# Nanobody design against a bacterial DUF4926 domain-containing protein

Target, a bacterial DUF4926 domain-containing protein (possibly a single domain of it): MSYPKVYADFHNADLKGRLRLNCVGTMEDLSRLHIKLSDGQPLTLYSEELEVDGVVQYSDEESLWVALIDWDAIREVEEAVTYLHA

Starting nanobody, numbered sequentially along the chain: QVQLQESGGGLVQAGGSLRLSCAASGNDTFPYAMGWYRQAPGKERELVASILGIRKTYYADSVKGRFTISRDNAKNTVYLQMNSLKPEDTAVYYCAATQDVHIRNPRLPESQFDYWGQGTQVTVSS

In silico complex, binder last:
């Protein structure tokens, strides 16, 4: 099963290791895919050649949406047509 | 930036155990790779154990089977459980971290760690 793919900056994680979903490229992908974030929603997060599946949560600590991921499950994918987001 | 604070060092008899802790704090970015180095007087600093992400670990041959590195992401803390301690384990132990998510090999060269703690002394008496 394939989850929606949404950009995230893998260096932009909170101290609990959850990816912050507040980058411009993230917002552009959410808009393009017509996704409204909600708790428990699965997504595939990507940046350059890296991908990982994650689960959306709302971070009360920072008042923003994050994705809980398994850092050991980050995979490299073939980049033949992948473009970088800012 | 990320600040690292070690604790748990001390004096222990040979054959004993200690648990070192390294808490990461600061400007709110997950330290993807963390590790423990040690330096005995007159020796070069050496990598003892490291962890990438959650479970991918490396151990120096001199500590394999005796030391265990683990990580509590909820507390942003890495631990080094040191069992069956020997006088040769006497050293200052340093915690180190980097946020470079492209690292694949847990046996990192020292130069790839961006952040370092101040060290905690472990002394193992005969």
């Amino acid at each position: 099963m394939s989850y929606p793919k949404v950009y995230a900056d893998f260096h932009n994680a909170d101290l609990k290791g959850r990816l912050r979903l507040n980058c411009v490229g993230t917002m552009e992908d959410l808009s393009r895919l017509h996704i409204k974030l909600s708790d428990g929603q699965p997504l595939t997060l990507y940046s350059e050649e890296l991908e990982v599946d994650g689960v959306v949560q709302y971070s009360d600590e920072e008042s923003l949406w994050v994705a809980l991921i398994d850092w050991d499950a980050i995979r490299e994918v073939e980049e033949a047509v992948t473009y970088l987001h800012a | 930036q990320v600040q690292l604070q070690e604790s748990g060092g001390g004096l222990v008899q040979a054959g004993g155990s200690l648990r070192l802790s390294c808490a990461a704090s600061g400007n709110d970015t997950f330290p993807y790779a963390m590790g423990w180095y040690r330096q005995a007087p007159g020796k070069e600093r050496e990598l003892v154990a490291s962890i990438l992400g959650i479970r991918k670990t490396y151990y120096a041959d001199s500590v394999k089977g005796r030391f265990t590195i683990s990580r509590d992401n909820a507390k942003n803390t890495v631990y080094l459980q040191m069992n069956s301690l020997k006088p040769e384990d006497t050293a200052v132990y340093y915690c180190a971290a980097t946020q470079d998510v492209h690292i694949r090999n847990p046996r990192l060269p020292e130069s790839q760690f961006d952040y370092w703690g101040q060290g905690t002394q472990v002394t193992v008496s005969s």

Nothing here has been measured: all structures and effects on binding are computed predictions.

## 1. Binder positions 30, 56 and 101

Due to leucine in place of Phe30, proline in place of Lys56 and asparagine in place of Val101, the predicted interaction is undermined. The substitutions fall in CDR1, CDR2 and CDR3, respectively, and remove an aromatic ring, a positive charge and a small hydrophobic group. Neither design docks in a reliable orientation, so the comparison is tentative and no contacts can explain it. The starting nanobody remains the reference, meaning the best design so far.

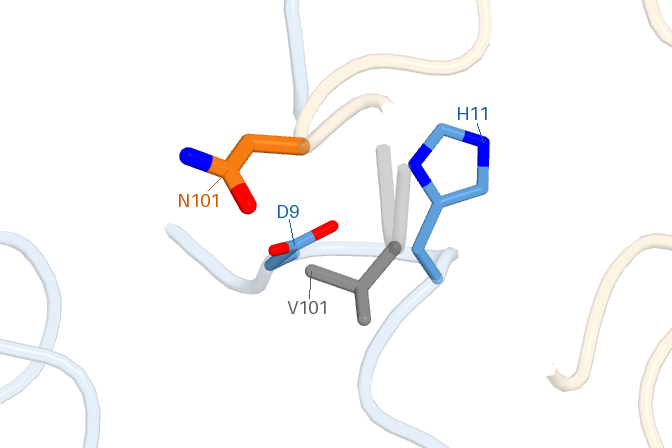
Asparagine in place of Val101 near target Asp9 and His11, with the old binder laid onto the new pose (old side chain gray, new one orange, target residues blue). Only one of the repeated predictions is pictured each time, with dashes for its possible hydrogen bonds; the text goes by what most predictions agree on, which may be fewer bonds.

## 2. Binder position 28

In the computational screen, glutamate in place of Asp28 is predicted to leave binding about the same. This CDR1 substitution keeps the negative charge and lengthens the side chain by one carbon. With the binder's placement still uncertain, the result says little about what the position needs, and Asp28 stays.

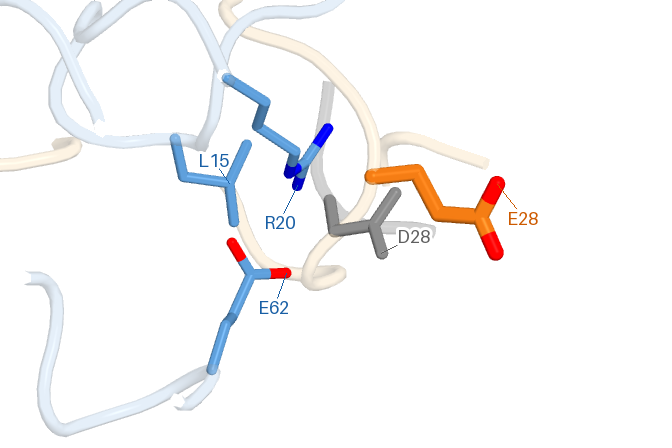
Glutamate in place of Asp28, with target Leu15, Arg20 and Glu62.

## 3. Binder positions 28, 30 and 32

Introduced into the reference, serine in place of Asp28, leucine in place of Phe30 and leucine in place of Tyr32 produce a predicted loss in binding. CDR1 gives up a charge and two aromatic rings at once. There is again no dependable pose from which to assign a cause, and the substitutions are dropped.

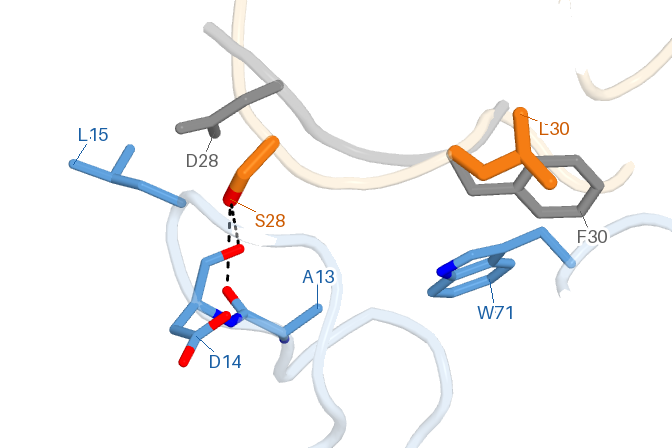
Serine in place of Asp28 and leucine in place of Phe30, with the old binder laid onto the new pose near target Ala13, Asp14, Leu15 and Trp71.

## 4. Binder positions 30 and 55

For tyrosine in place of Phe30 and lysine in place of Arg55, the computed call is no real difference. Both are conservative, keeping a ring in CDR1 and a positive charge in CDR2. The model still cannot settle on a binding mode, and the reference is unchanged.

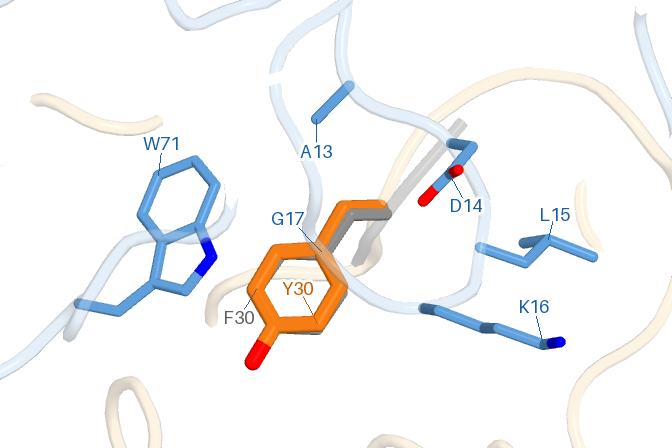
Tyrosine in place of Phe30, with target residues Ala13 through Gly17 and Trp71.

## 5. Binder positions 30 and 56

With leucine in place of Phe30 and phenylalanine in place of Lys56, the modelled interaction is weakened, and neither substitution is kept. Every variant carrying Leu30 has fared worse, whereas the one with Tyr30 held level, which suggests that a ring is useful here. The inference is weak, since Leu30 never appears alone and none of these poses is trustworthy.

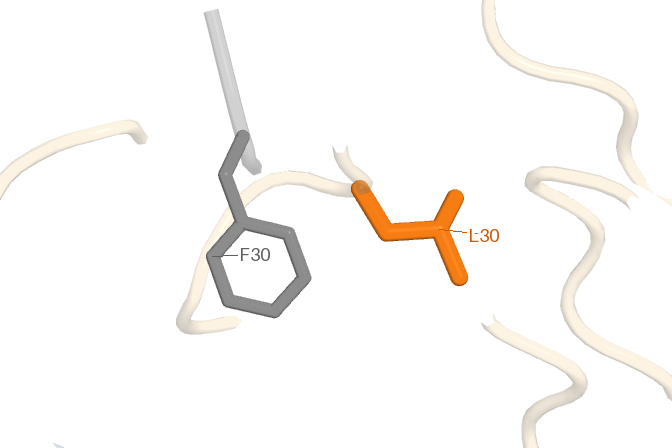
Leucine in place of Phe30, with the old binder laid onto the new pose and no target residue close enough to draw.

## 6. Binder positions 29, 54 and 102

In the screen, tyrosine in place of Thr29, tyrosine in place of Ile54 and arginine in place of His102 are predicted to strengthen binding greatly. A well-defined pose emerges, and this variant becomes the reference.

In CDR1, Tyr29 rests against Asn12 in a target loop. In CDR2, Tyr54 lies against the target's helical Trp71 and forms a backbone hydrogen bond with neighbouring Asp72. In CDR3, Arg102 makes salt bridges to target Glu48 and Glu49. The tyrosines offer broad, flat surfaces, and arginine is longer and more reliably charged than histidine, which suits a pair of carboxylates. Any of these could help fix the orientation, but this round cannot divide the credit.

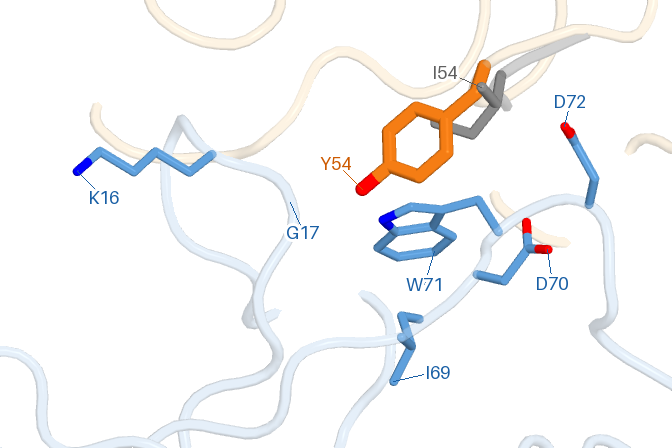
Tyrosine in place of Ile54, with target Lys16, Gly17 and Ile69 through Asp72.

## 7. Binder position 32

Introduced into the reference, threonine in place of Tyr32 produces a predicted gain in binding and is carried forward. Both the old and the new CDR1 side chain contact target Trp71, so that contact does not require a ring. Elsewhere, binder Phe30 now meets target Lys16, and binder Arg104 meets target Ile74. One plausible reading is that the smaller residue lets the surrounding loops settle more closely onto the target.

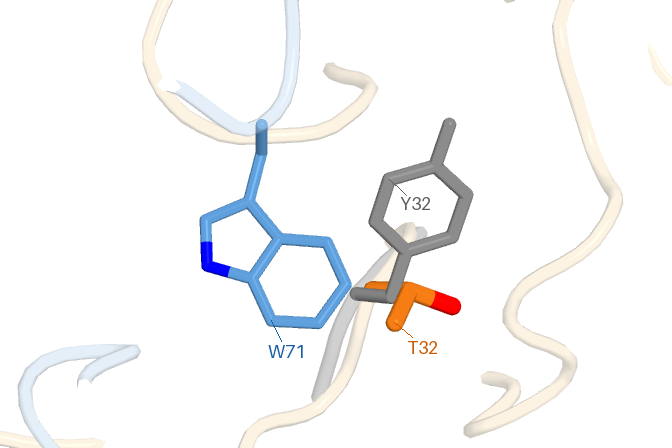
Threonine in place of Tyr32, beside target Trp71.

## 8. Binder positions 28 and 55

For glutamate in place of Asp28 and tyrosine in place of Arg55, the predicted call is much worse. The defined pose is lost and the reference stands.

In the reference, binder Asp28 has a backbone hydrogen bond with target Arg20 and sits near the like-charged Glu62. Binder Arg55 forms salt bridges with target Asp70 and Asp72 and also lies against the latter. Tyrosine cannot supply that charge pairing, making it the likelier cause. Glu28 is not cleared, however, because its neutral result in round 2 came from a binder without a settled pose.

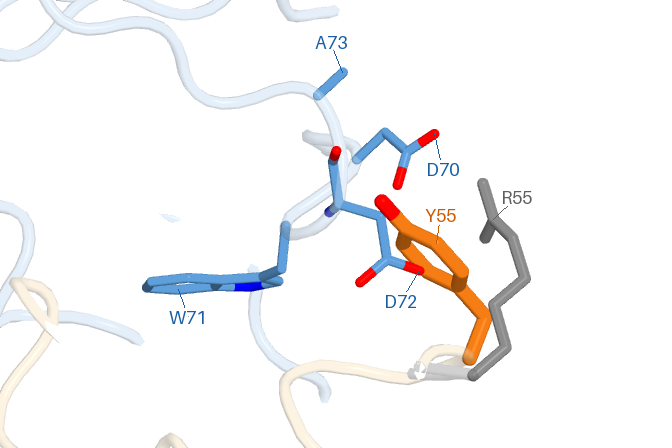
Tyrosine in place of Arg55, with the variant laid onto the earlier design's pose beside target Asp70 through Ala73.

## 9. Binder positions 29 and 101

Due to asparagine in place of Tyr29 and glycine in place of Val101, the predicted interaction is severely undermined. The model can no longer place the binder with confidence, and the pair is discarded.

Before the change, Tyr29 covers target Asn12, while Val101 in CDR3 nestles against target Phe10, His11 and Trp71. Glycine leaves no side chain to fill that aromatic site and makes the loop more flexible, and asparagine offers much less surface than tyrosine. Either loss could account for the result.

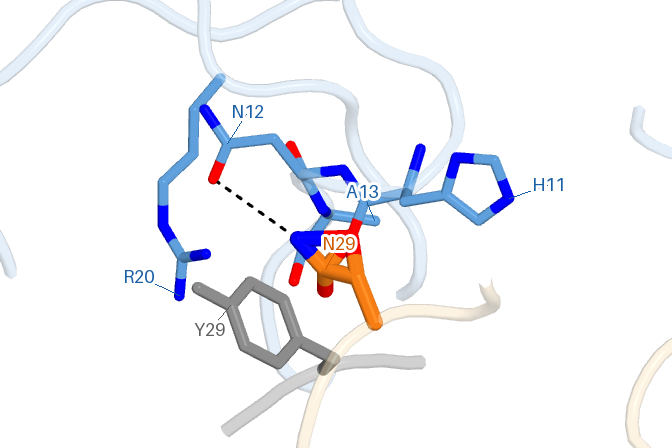
Asparagine in place of Tyr29, with target His11, Asn12, Ala13 and Arg20.

## 10. Binder positions 31 and 99

In the screen, isoleucine in place of Pro31 and leucine in place of Gln99 are predicted to strengthen binding, and both join the reference. Position 31 in CDR1 has no consistent target contact with either residue, and position 99 in CDR3 only grazes target His11 before and after. The backbone hydrogen bond between binder Tyr54 and target Asp72, seen in round 6, is regained. Direct contacts do not explain the improvement, which may come from a change in loop shape.

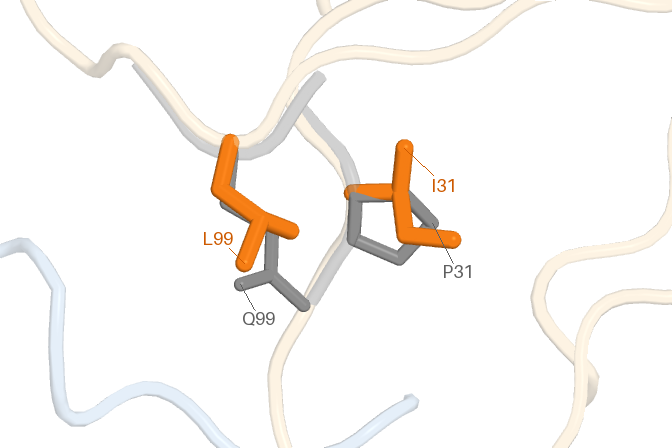
Isoleucine in place of Pro31 and leucine in place of Gln99, with no target residue close enough to draw.

## 11. Binder positions 52 and 99

Introduced into the reference, alanine in place of Leu52 and tyrosine in place of Leu99 produce a computed gain in binding, and both are retained. Position 52 in CDR2 still only brushes target Asp72, and position 99 remains at the fringe of target His11.

The contact changes are in CDR1, where binder Asp28 gains a salt bridge to target Arg20 while again lying close to the negatively charged Glu62. The substitutions may adjust how the loops sit, but their individual effects are unresolved.

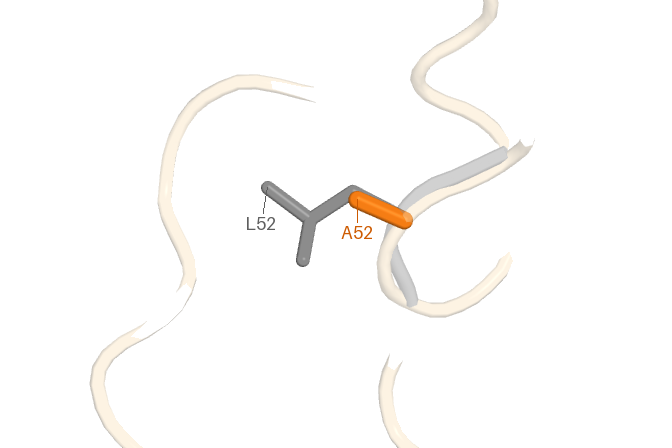
Alanine in place of Leu52, with no target residue close enough to draw.

## 12. Binder position 104

For tryptophan in place of Arg104, the modelled call is much worse, so arginine stays. This CDR3 arginine makes only glancing contact with target Leu50, Ile74 and Glu76. Tryptophan sits more firmly against Leu50 and Glu76, but two salt bridges disappear: binder Arg102 to target Glu48, and binder Asp28 to target Arg20.

The bulky ring may shift the binder, and its lack of charge probably suits this acidic region poorly. More contact at one position can come at the expense of the wider interface.

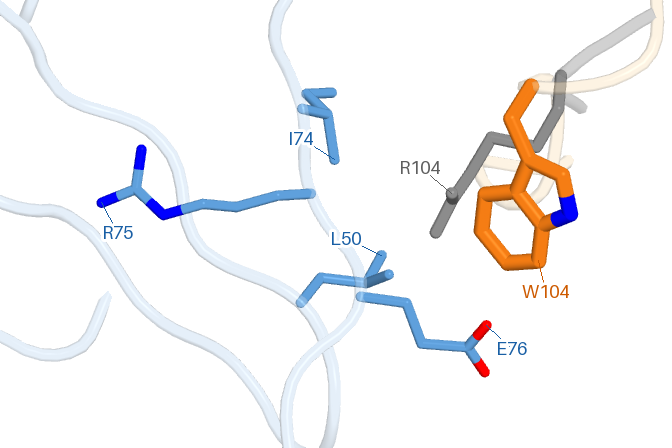
Tryptophan in place of Arg104, with target Leu50, Ile74, Arg75 and Glu76.

## 13. Binder positions 29 and 104

With lysine in place of Tyr29 and histidine in place of Arg104, the predicted interaction is sharply weakened, and the reference is kept. Lys29 gives up the contact with target Asn12 and merely skims His11, Ala13, Asp14, Leu15 and Arg20, while His104 makes no lasting contact.

Losses spread to all three binder loops: Phe30 leaves target Lys16, Tyr54 loses its hydrogen bond to the Lys16 backbone, and Val101 leaves target Trp71. Histidine, like tryptophan, is mostly uncharged, which fits a preference for positive charge at 104, though Lys29 could equally be responsible.

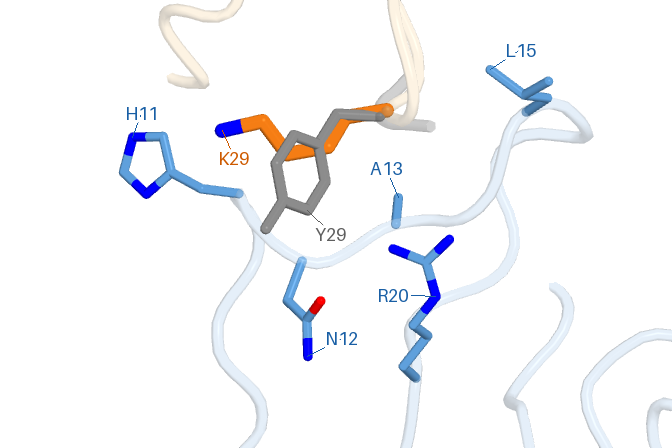
Lysine in place of Tyr29, with target His11, Asn12, Ala13, Leu15 and Arg20.

## 14. Binder position 102

In the screen, asparagine in place of Arg102 is predicted to weaken binding greatly, and it is not adopted. Short, neutral asparagine forms neither of the salt bridges to target Glu48 and Glu49 and only just reaches Glu49 and Leu50. Binder Asp28 also loses its salt bridge to target Arg20, and binder Phe30 its contact with target Ala13.

This substitution isolates one of the positions changed in round 6. It supports the view that a long, positive side chain here anchors the whole pose.

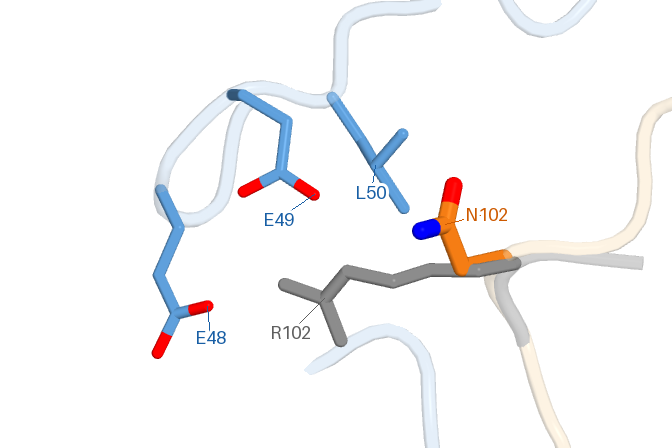
Asparagine in place of Arg102, with target Glu48, Glu49 and Leu50.

## 15. Binder positions 27 and 29

Introduced into the reference, arginine in place of Asn27 and phenylalanine in place of Tyr29 produce a large predicted loss in binding. Both are dropped.

Position 27 in CDR1 has only marginal contact with target Leu15 either way. Phe29 keeps the ring but lies against target Arg20 instead of Asn12, so tyrosine's hydroxyl may help position it. Arg27 also adds positive charge to a loop that faces Arg20, and the two effects cannot be separated.

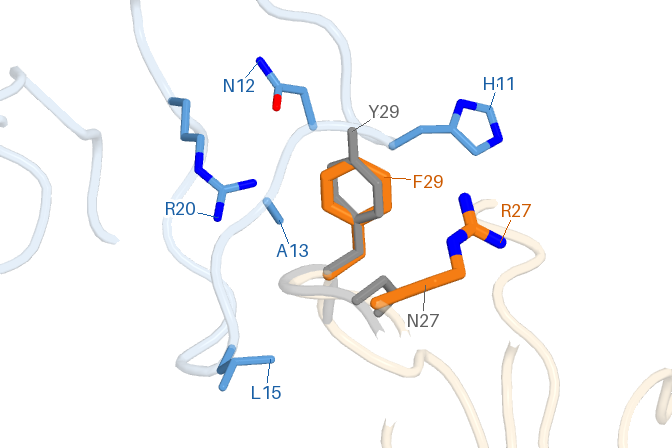
Phenylalanine in place of Tyr29 and arginine in place of Asn27, with target His11, Asn12, Ala13, Leu15 and Arg20.

## 16. Binder positions 27 and 29

For tryptophan in place of Asn27 and valine in place of Tyr29, the predicted call is much worse, leaving the reference unchanged. Despite its size, Trp27 still only grazes target Leu15. Val29 loses target Asn12 and has just slight contact with His11, Ala13, Asp14, Leu15 and Arg20. Binder Asp28 loses its salt bridge to target Arg20, and binder Phe30 leaves target Ala13.

Every replacement of Tyr29 accompanies a large predicted loss. That points to a need for tyrosine, although each was tested with a second substitution.

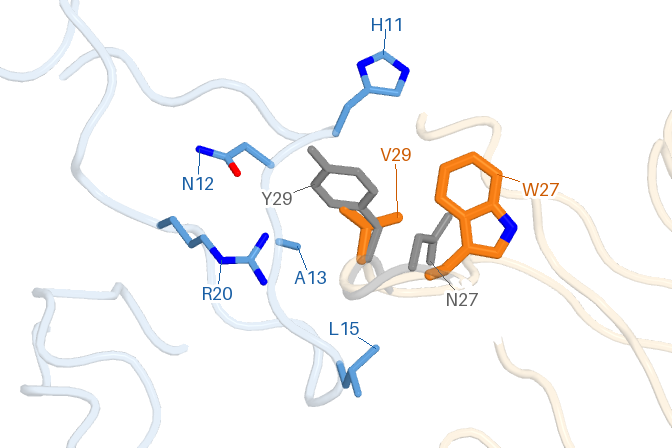
Valine in place of Tyr29 and tryptophan in place of Asn27, with target His11, Asn12, Ala13, Leu15 and Arg20.

## Final design

The best design is the reference from round 11, which has a confidently modelled interface and is predicted to bind far better than the start. It differs from the starting nanobody at Tyr29, Ile31, Thr32, Ala52, Tyr54, Tyr99 and Arg102.

Final sequence: QVQLQESGGGLVQAGGSLRLSCAASGNDYFITAMGWYRQAPGKERELVASIAGYRKTYYADSVKGRFTISRDNAKNTVYLQMNSLKPEDTAVYYCAATYDVRIRNPRLPESQFDYWGQGTQVTVSS

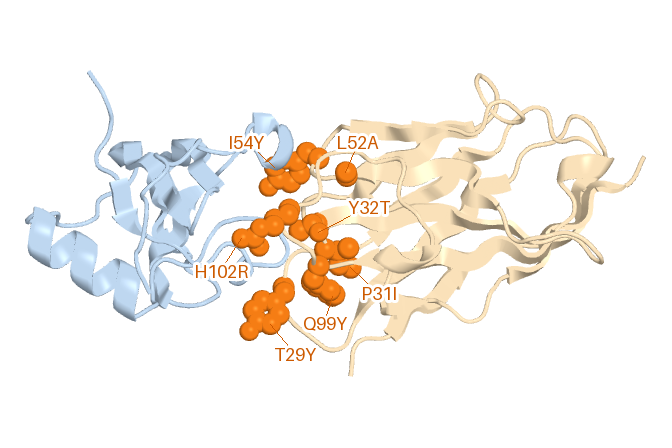
The final complex, with the target pale blue, the binder pale orange and side chains that differ from the start as orange spheres.

## What this target wants from a binder

The predictions favor long, positive side chains facing two acidic patches. Binder Arg102 pairs with target Glu48 and Glu49, and binder Arg55 pairs with target Asp70 and Asp72, with binder Lys56 also resting on Asp72. Arginine is preferred at 104 too, despite its light contact.

They also favor surrounding target Trp71 with rings at binder positions 30 and 54, a small threonine at 32 and a compact hydrophobic valine at 101. Phe30 and Tyr54 additionally hold the target loop from Ala13 to Gly17: Phe30 forms backbone-to-backbone hydrogen bonds with Ala13 and Asp14, and Tyr54 bonds to the Lys16 backbone. Nearby, binder Tyr29 covers target Asn12, and binder Asp28 pairs with target Arg20. Ile31, Ala52 and Tyr99 seem to help indirectly, if at all individually.

The clearest things to avoid, on these predictions, are a short neutral residue at 102 and a bulky uncharged one at 104, with threonine also preferable to tyrosine at 32. Combined substitutions further caution against replacing Tyr29, removing the ring at 30 or the charge at 55, enlarging Asn27, or giving up Val101.